Design review of a minibinder against Smittium mitochondrial cytochrome c oxidase subunit 12

Target sequence: MTELKLNTPGYDGRFPQVNTSRRCYQNYVDYYRCILKQGEEYGPCKNLMKEFTSLCPVDWVTKWDEQREEGTFPFKLDD

Starting binder sequence: SSSETEEELIARVERRMDEFQEIFSEHMEEQGEQELKKHYPDGEPGPVEEEFRKMMEEFFKELKSERIEEVKEELS

A model of the two together, with the target as the first chain:
């Protein structure tokens, strides 16, 4: 087996849903960081919302919204 | 709350990461099974399924480790 060097998380074509899921949660987190810093009306933040809405199951978004409201979401969103 | 030790804070963060990851795991496993059925409709995808599970485990392990390191940096 050849030695592999990983500089960034890799794409595995057999399981595209793993990479899609990474993009889903990263866009979700980035969206809320964006609007907390810039405001909900800032256009570039809306692009992040469109992306995570397309990539994320509704169930995940609903549960993550609940975690944010309850204060149990594990990622820091504000600075 | 405000008198939490470092160990207690890390344990709480790990618990919150586990809760976050449970949301992923159920749906990602279901979607992974659908993709395996597309590629191996008649076959037994055992080794490929195990590789998927290992990739999922590594993904979550990295995510949790990154969050714990962030918390430790916030404390320092």
């Amino acid at each position: 087996m050849t030695e592999l060097k990983l500089n960034t998380p890799g794409y595995d074509g057999r399981f595209p849903q793993v990479n899609t899921s990474r993009r889903c949660y990263q866009n979700y987190v980035d969206y809320y960081r964006c609007i907390l810093k810039q405001g909900e009306e800032y256009g570039p933040c809306k692009n992040l919302m469109k992306e995570f809405t397309s990539l994320c199951p509704v169930d995940w978004v609903t549960k993550w919204d609940e975690q944010r409201e309850e204060g149990t979401f594990p990622f820091k969103l504000d600075d | 709350s405000s008198s939490e030790t470092e160990e207690e804070l890390i344990a709480r963060v790990e618990r919150r990461m586990d809760e976050f990851q449970e949301i992923f795991s159920e749906h990602m496993e279901e979607q992974g099974e659908q993709e395996l059925k597309k590629h191996y409709p008649d076959g037994e995808p055992g080794p490929v399924e195990e590789e998927f599970r290992k990739m999922m485990e590594e993904f979550f392990k990295e995510l949790k480790s990154e969050r714990i390191e962030e918390v430790k940096e916030e404390l320092s």

All structures and outcomes described here were computed, and none was measured experimentally.

Variant 1. I23M gave a better predicted binder and became the parent sequence. The starting design had no reliable placement on the target, but now Met23, in the binder's first helix, lay against target Trp60 and Trp64. Flexible, unbranched methionine probably fitted these broad rings more easily than isoleucine.

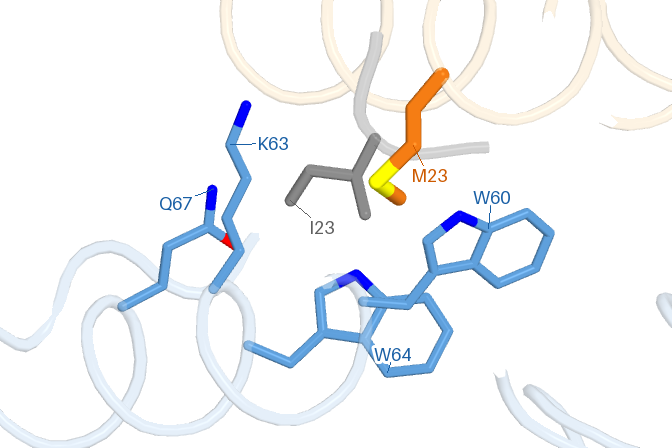
I23M is shown with target Trp60, Lys63, Trp64 and Gln67, the old side chain in gray, the new in orange and target residues in blue. Here and below, any dashes link polar atoms that lie close in one sampled model; a bond that most other predictions lack is treated as absent in the text.

Variant 2. F24H+L63D was a poorer predicted binder. Binder Phe24 had rested on target Ser21, Tyr25 and Trp60, and Leu63, in the second helix, on target Phe75. The complex could no longer be modelled with confidence, perhaps because polar or charged groups are costly to bury against aromatic rings.

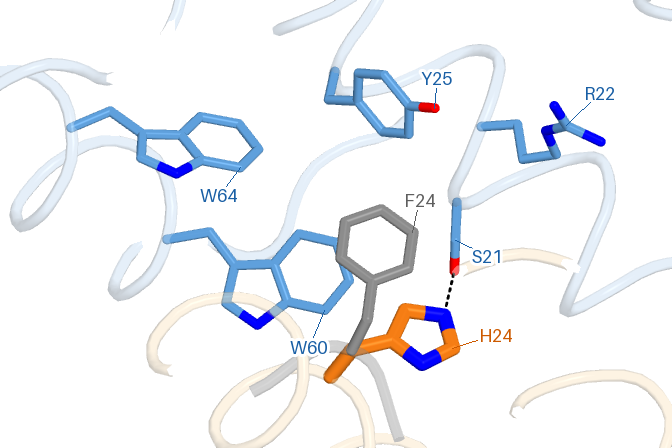
F24H is shown with target Ser21, Arg22, Tyr25, Trp60 and Trp64.

Variant 3. M23G+F59V+L63V also yielded a poorer predicted binder, with an uncertain pose. Binder Met23 had covered target Trp60 and Trp64, Phe59 had met target Leu6, Arg22 and Tyr25, and Leu63 had reached target Phe75. Each mutation removed nonpolar bulk, and glycine may also have loosened the helix.

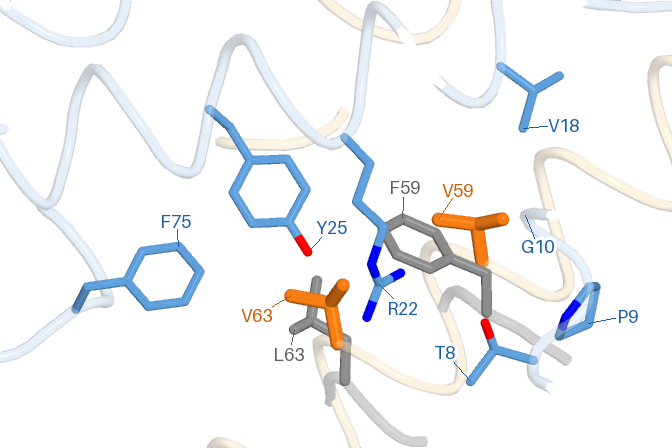
F59V and L63V are shown with target residues including Val18, Arg22, Tyr25 and Phe75.

Variant 4. With E19K+E62R+R67Q, the design was a poorer predicted binder. Binder Glu19 had formed a salt bridge with target Lys63, whereas Glu62 only grazed target Thr8. Binder Arg67 had hydrogen-bonded to the backbone of target Pro74 and lain along Pro74, Phe75 and Lys76. Repulsion at position 19 or shorter reach at 67 could explain why no dependable pose remained.

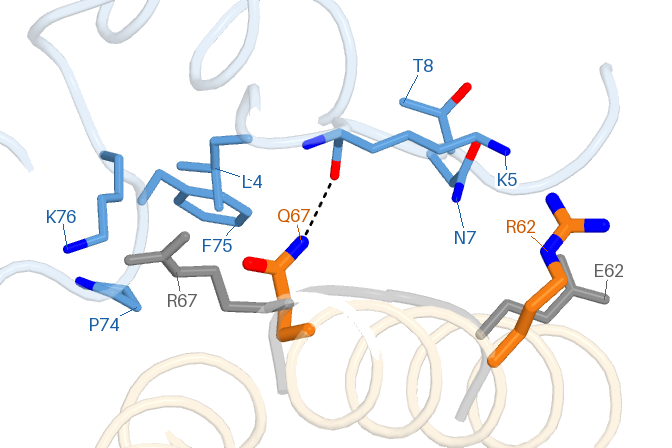
R67Q and E62R are shown with target residues including Thr8, Pro74, Phe75 and Lys76.

Variant 5. E70I alone made a poorer predicted binder and left the placement unresolved. Binder Glu70, in the second helix, had held no lasting contact with the target, so the contacts did not explain the result.

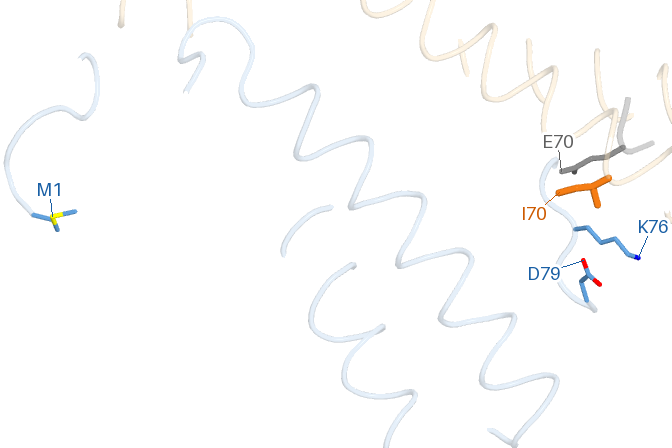
E70I is shown with target Met1, Lys76 and Asp79.

Variant 6. M17V+R67E produced a poorer predicted binder that lacked a reliable pose. Binder Met17 and Arg67 had both leaned on target Pro74 and Phe75. Valine is short and less suited to helices, while glutamate cannot donate arginine's hydrogen bond to the backbone, so either mutation could have loosened the hold on this target loop.

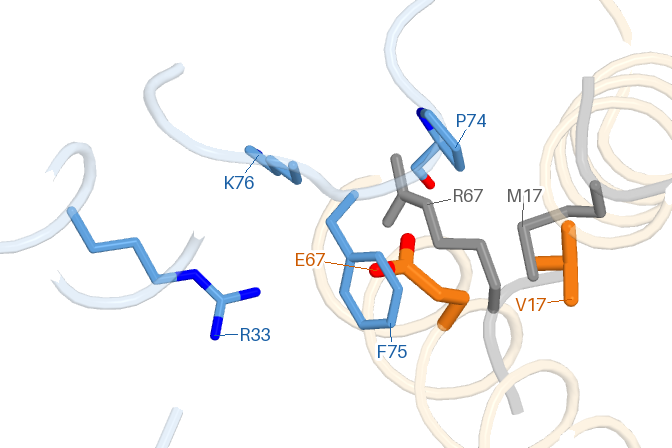
R67E and M17V are shown with target Arg33, Pro74, Phe75 and Lys76.

Variant 7. H27Y+E58D+F59W was a poorer predicted binder, again without a trustworthy pose. Binder His27 had sat against target Pro57 and Trp60, and Phe59 against target Leu6, Arg22 and Tyr25; Glu58 had no consistent partner. The larger rings may have fitted badly, though no mutation was tested separately.

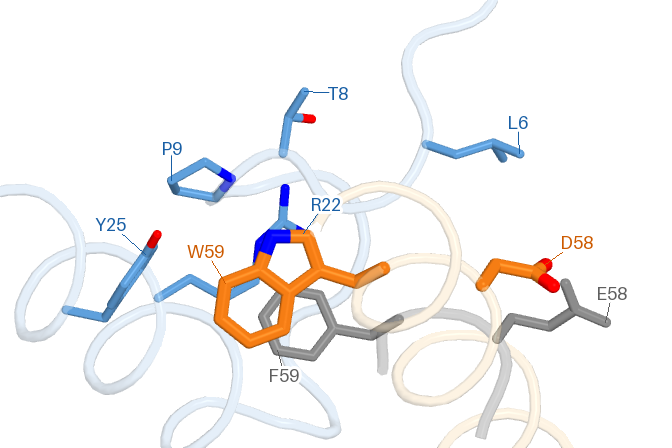
F59W and E58D are shown with target Leu6, Thr8, Pro9, Arg22 and Tyr25.

Variant 8. R16E+M55W+F59T led to a poorer predicted binder whose position was uncertain. Binder Arg16 had hydrogen-bonded to target Thr72 and touched Pro74, while binder Met55 had lain on target Phe15 and Val18. Charge reversal at 16, extra bulk at 55 and removal of the ring at 59 were all plausible causes.

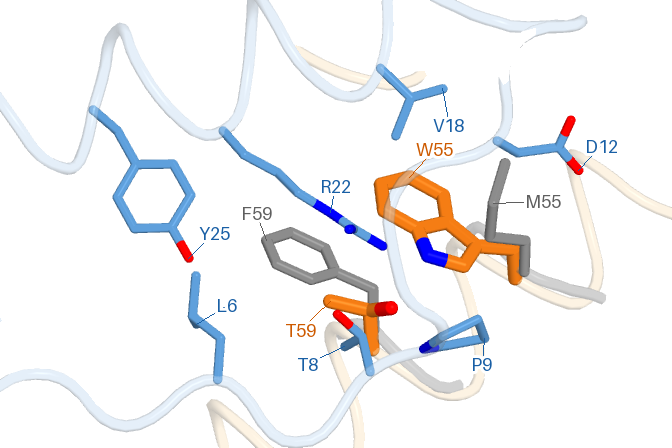
M55W and F59T, laid onto the parent's pose, are shown with target residues including Val18, Arg22 and Tyr25.

Variant 9. R16K+E70D gave a poorer predicted binder, with no settled pose, although both charges were preserved. Lysine may have failed to reproduce the hydrogen bond from binder Arg16 to target Thr72. However, binder Glu70 had proved sensitive on its own despite lacking a steady contact, so it could equally have been responsible.

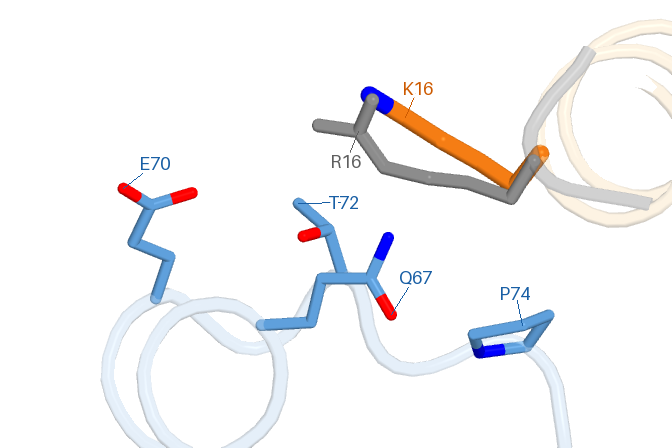
R16K is shown with target Gln67, Glu70, Thr72 and Pro74.

Variant 10. R12F+F52H was a poorer predicted binder and could not be placed reliably. Binder Arg12 had touched target Thr72, and Phe52, in the second helix, had covered target Phe15 and Val18. The smaller, more polar histidine ring was possibly ill suited to that hydrophobic patch.

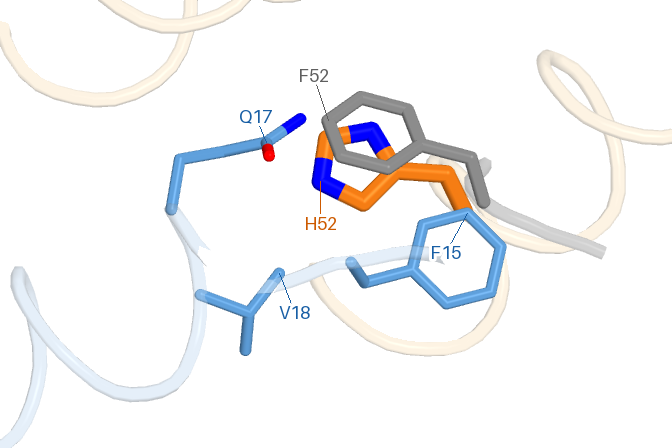
F52H is shown with target Phe15, Gln17 and Val18.

Variant 11. R12E+M28Q+M56G resulted in a poorer predicted binder of doubtful orientation. Besides the contact from binder Arg12 to target Thr72, the parent had Met28 against target Gln17, Val18 and Ser21, and Met56 against Val18. Replacing both methionines may have stripped nonpolar cover from that valine.

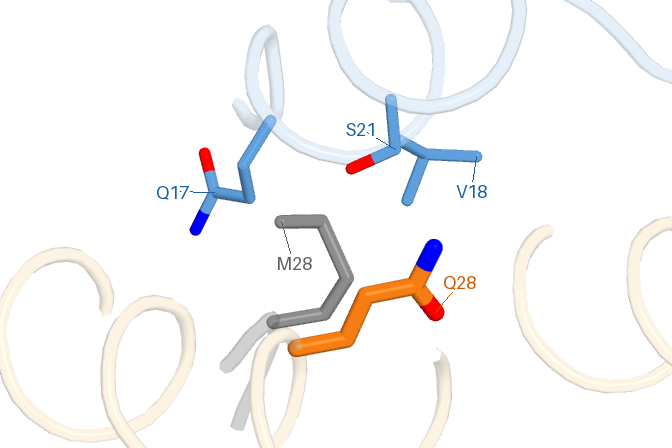
M28Q is shown with target Gln17, Val18 and Ser21.

Variant 12. F20W+V48K was a better predicted binder and became the parent sequence. In the binder's first helix, Trp20 kept phenylalanine's contacts with target Tyr25, Trp64 and Phe75 and added Trp60, suggesting that the larger ring filled this aromatic site more fully. In the binder's loop, Lys48 gave up valine's contact with target Phe15. The pose shifted: binder Arg16 reached target Gln67, Met28 left target Val18 and Ser21, and Glu51 lost a salt bridge with target Arg14. Neither mutation could be credited alone.

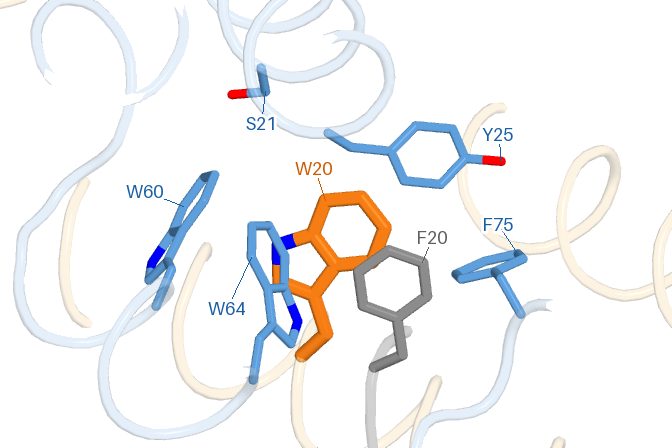
F20W is shown with target Ser21, Tyr25, Trp60, Trp64 and Phe75.

Variant 13. F52L+F59D+E74K was a far poorer predicted binder, with no credible pose. Binder Phe52 had contacted target Phe15, Gln17 and Val18, Phe59 target Val18 and Arg22, and Glu74 target Lys76. Removing both rings probably uncovered Val18, and the new lysine may have repelled target Lys76.

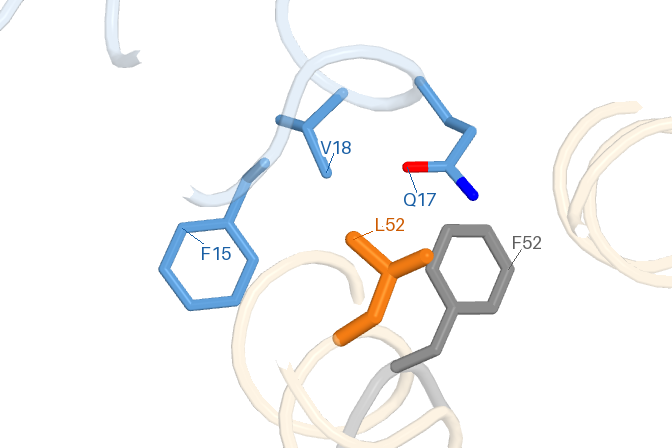
F52L is shown with target Phe15, Gln17 and Val18.

Variant 14. M17L+F24M+M55E gave a far better predicted binder, the next parent sequence. Each mutated position touched less of the target: Leu17 kept Pro74 but lost Phe75, Met24 kept Trp60 but lost Val18 and Ser21, and Glu55 kept Phe15 but lost Asp12 and Val18. As the binder moved, its Glu19 and Trp20 gained hydrogen bonds to target Gln67, and Trp20 exchanged target Trp60 for Phe73, while binder Arg67 left target Lys76. The repositioning may have mattered more than any local contact.

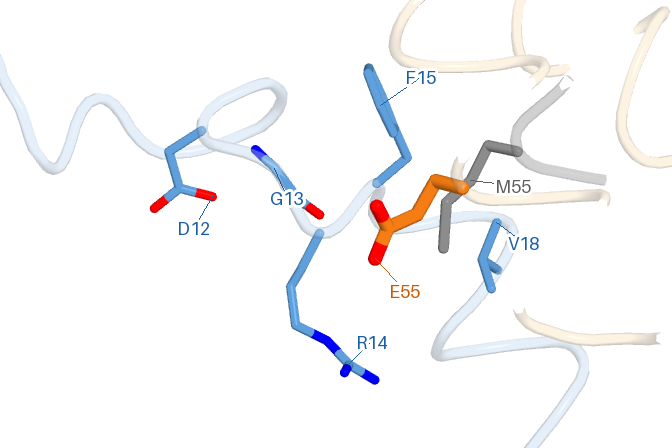
M55E is shown with target Asp12, Gly13, Arg14, Phe15 and Val18.

Variant 15. E4M+R16Q+F59W made a far poorer predicted binder. Binder position 4 had no steady contact either way. Gln16 hydrogen-bonded to the backbone of target Thr72 and kept Pro74, but lost arginine's contact with target Gln67. Trp59 traded target Val18 for Ser21 while keeping Arg22 and Tyr25. Binder Glu19 swapped its bond to target Gln67 for a salt bridge with Lys63, and Arg12 and Val13 left the target's Thr72–Pro74 loop. Gains by binder Leu17 and Met24 apparently did not compensate. Arginine's reach and phenylalanine's size may both have mattered.

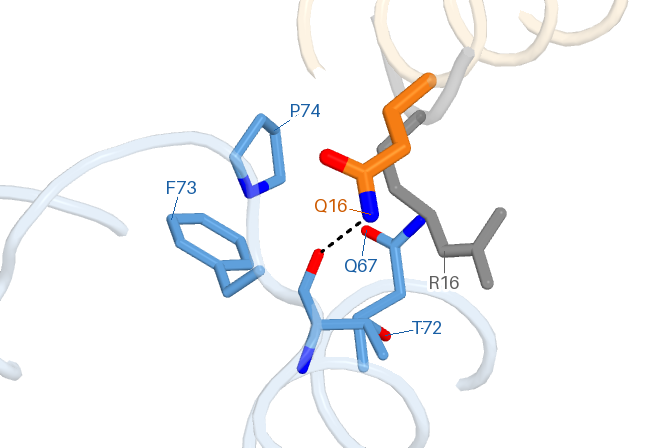
R16Q is shown with target Gln67, Thr72, Phe73 and Pro74.

Variant 16. G32F+Q34E+S76Q was a better predicted binder and was carried forward. Gly32, in the binder's first helix, had only brushed target Gln17, whereas Phe32 lay against both Gln17 and Phe15. Binder positions 34 and 76 had no stable contacts before or after. The pose shifted, bringing binder Leu17 onto target Phe75 and Met24 onto target Ser21 and Trp64, while binder Arg12, Val13 and Arg16 lost target Thr72, Pro74 and Gln67, respectively. The added ring was the likeliest contributor, though it was not tested alone.

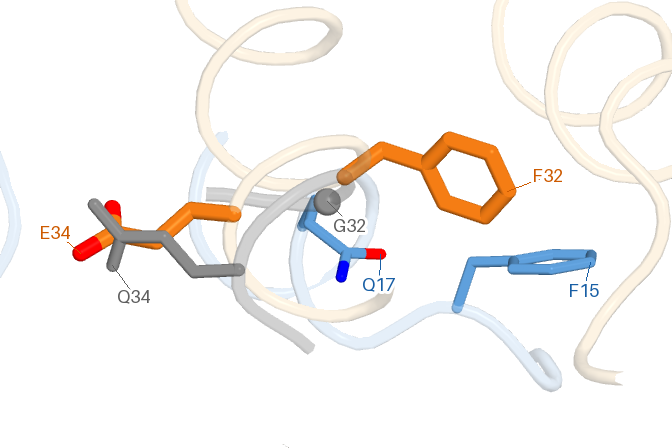
G32F and Q34E are shown with target Phe15 and Gln17.

Variant 17. P47A was about as good a predicted binder as the parent sequence, which was retained. Alanine lost the contact that Pro47, in the binder's loop, had made with target Phe15, and binder Met28 left target Gln17. Both contacts therefore seemed dispensable.

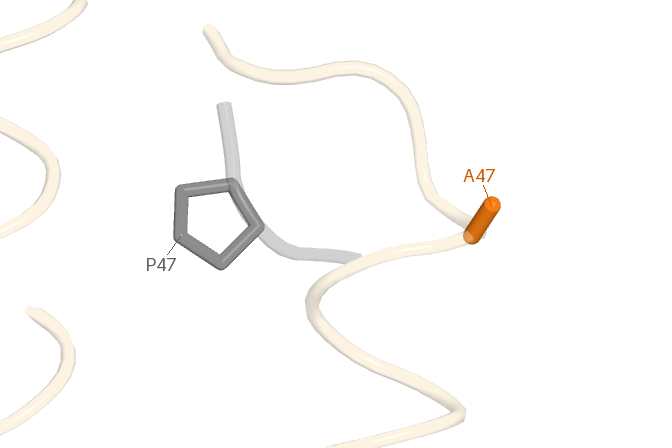
P47A is shown with the old binder laid onto the new pose and no target residue near enough to draw.

The best design was variant 16, carrying M17L+F20W+I23M+F24M+G32F+Q34E+V48K+M55E+S76Q. It was a far better predicted binder than the start, and its interface was modelled with confidence.

Final binder sequence: SSSETEEELIARVERRLDEWQEMMSEHMEEQFEEELKKHYPDGEPGPKEEEFRKEMEEFFKELKSERIEEVKEELQ

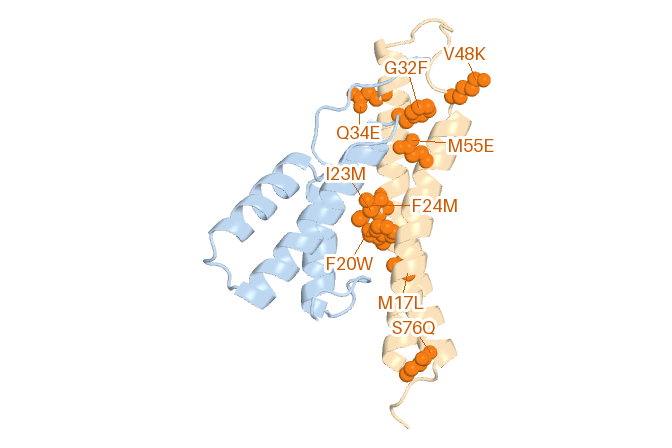
The final complex is shown with the target in pale blue, the binder in pale orange and side chains that differ from the start as orange spheres.

The predictions favored large nonpolar side chains against the target's aromatic surface of Tyr25, Trp60, Trp64 and Phe75. The binder supplied tryptophan at 20, flexible methionines at 23 and 24, and leucines at 17 and 63, with His27 beside target Pro57. Only Met23 was shown to help on its own. A second patch, around target Phe15, Gln17 and Val18, was best served by binder Met28 and phenylalanines at 32, 52 and 59, with glutamate accepted at 55.

At the edges, the predictions favored keeping binder Arg16 near target Thr72 and Arg67 bonded to the backbone of target Pro74. Binder Glu62 and Glu74 formed salt bridges with target Arg22 and Lys76, and Glu70 also lay against Lys76. They disfavored replacing these residues, shrinking Met23, Phe52 or Leu63, putting histidine at 24, and making Phe59 either smaller or larger. Apart from E70I, those warnings came from combined mutations, so each remained tentative.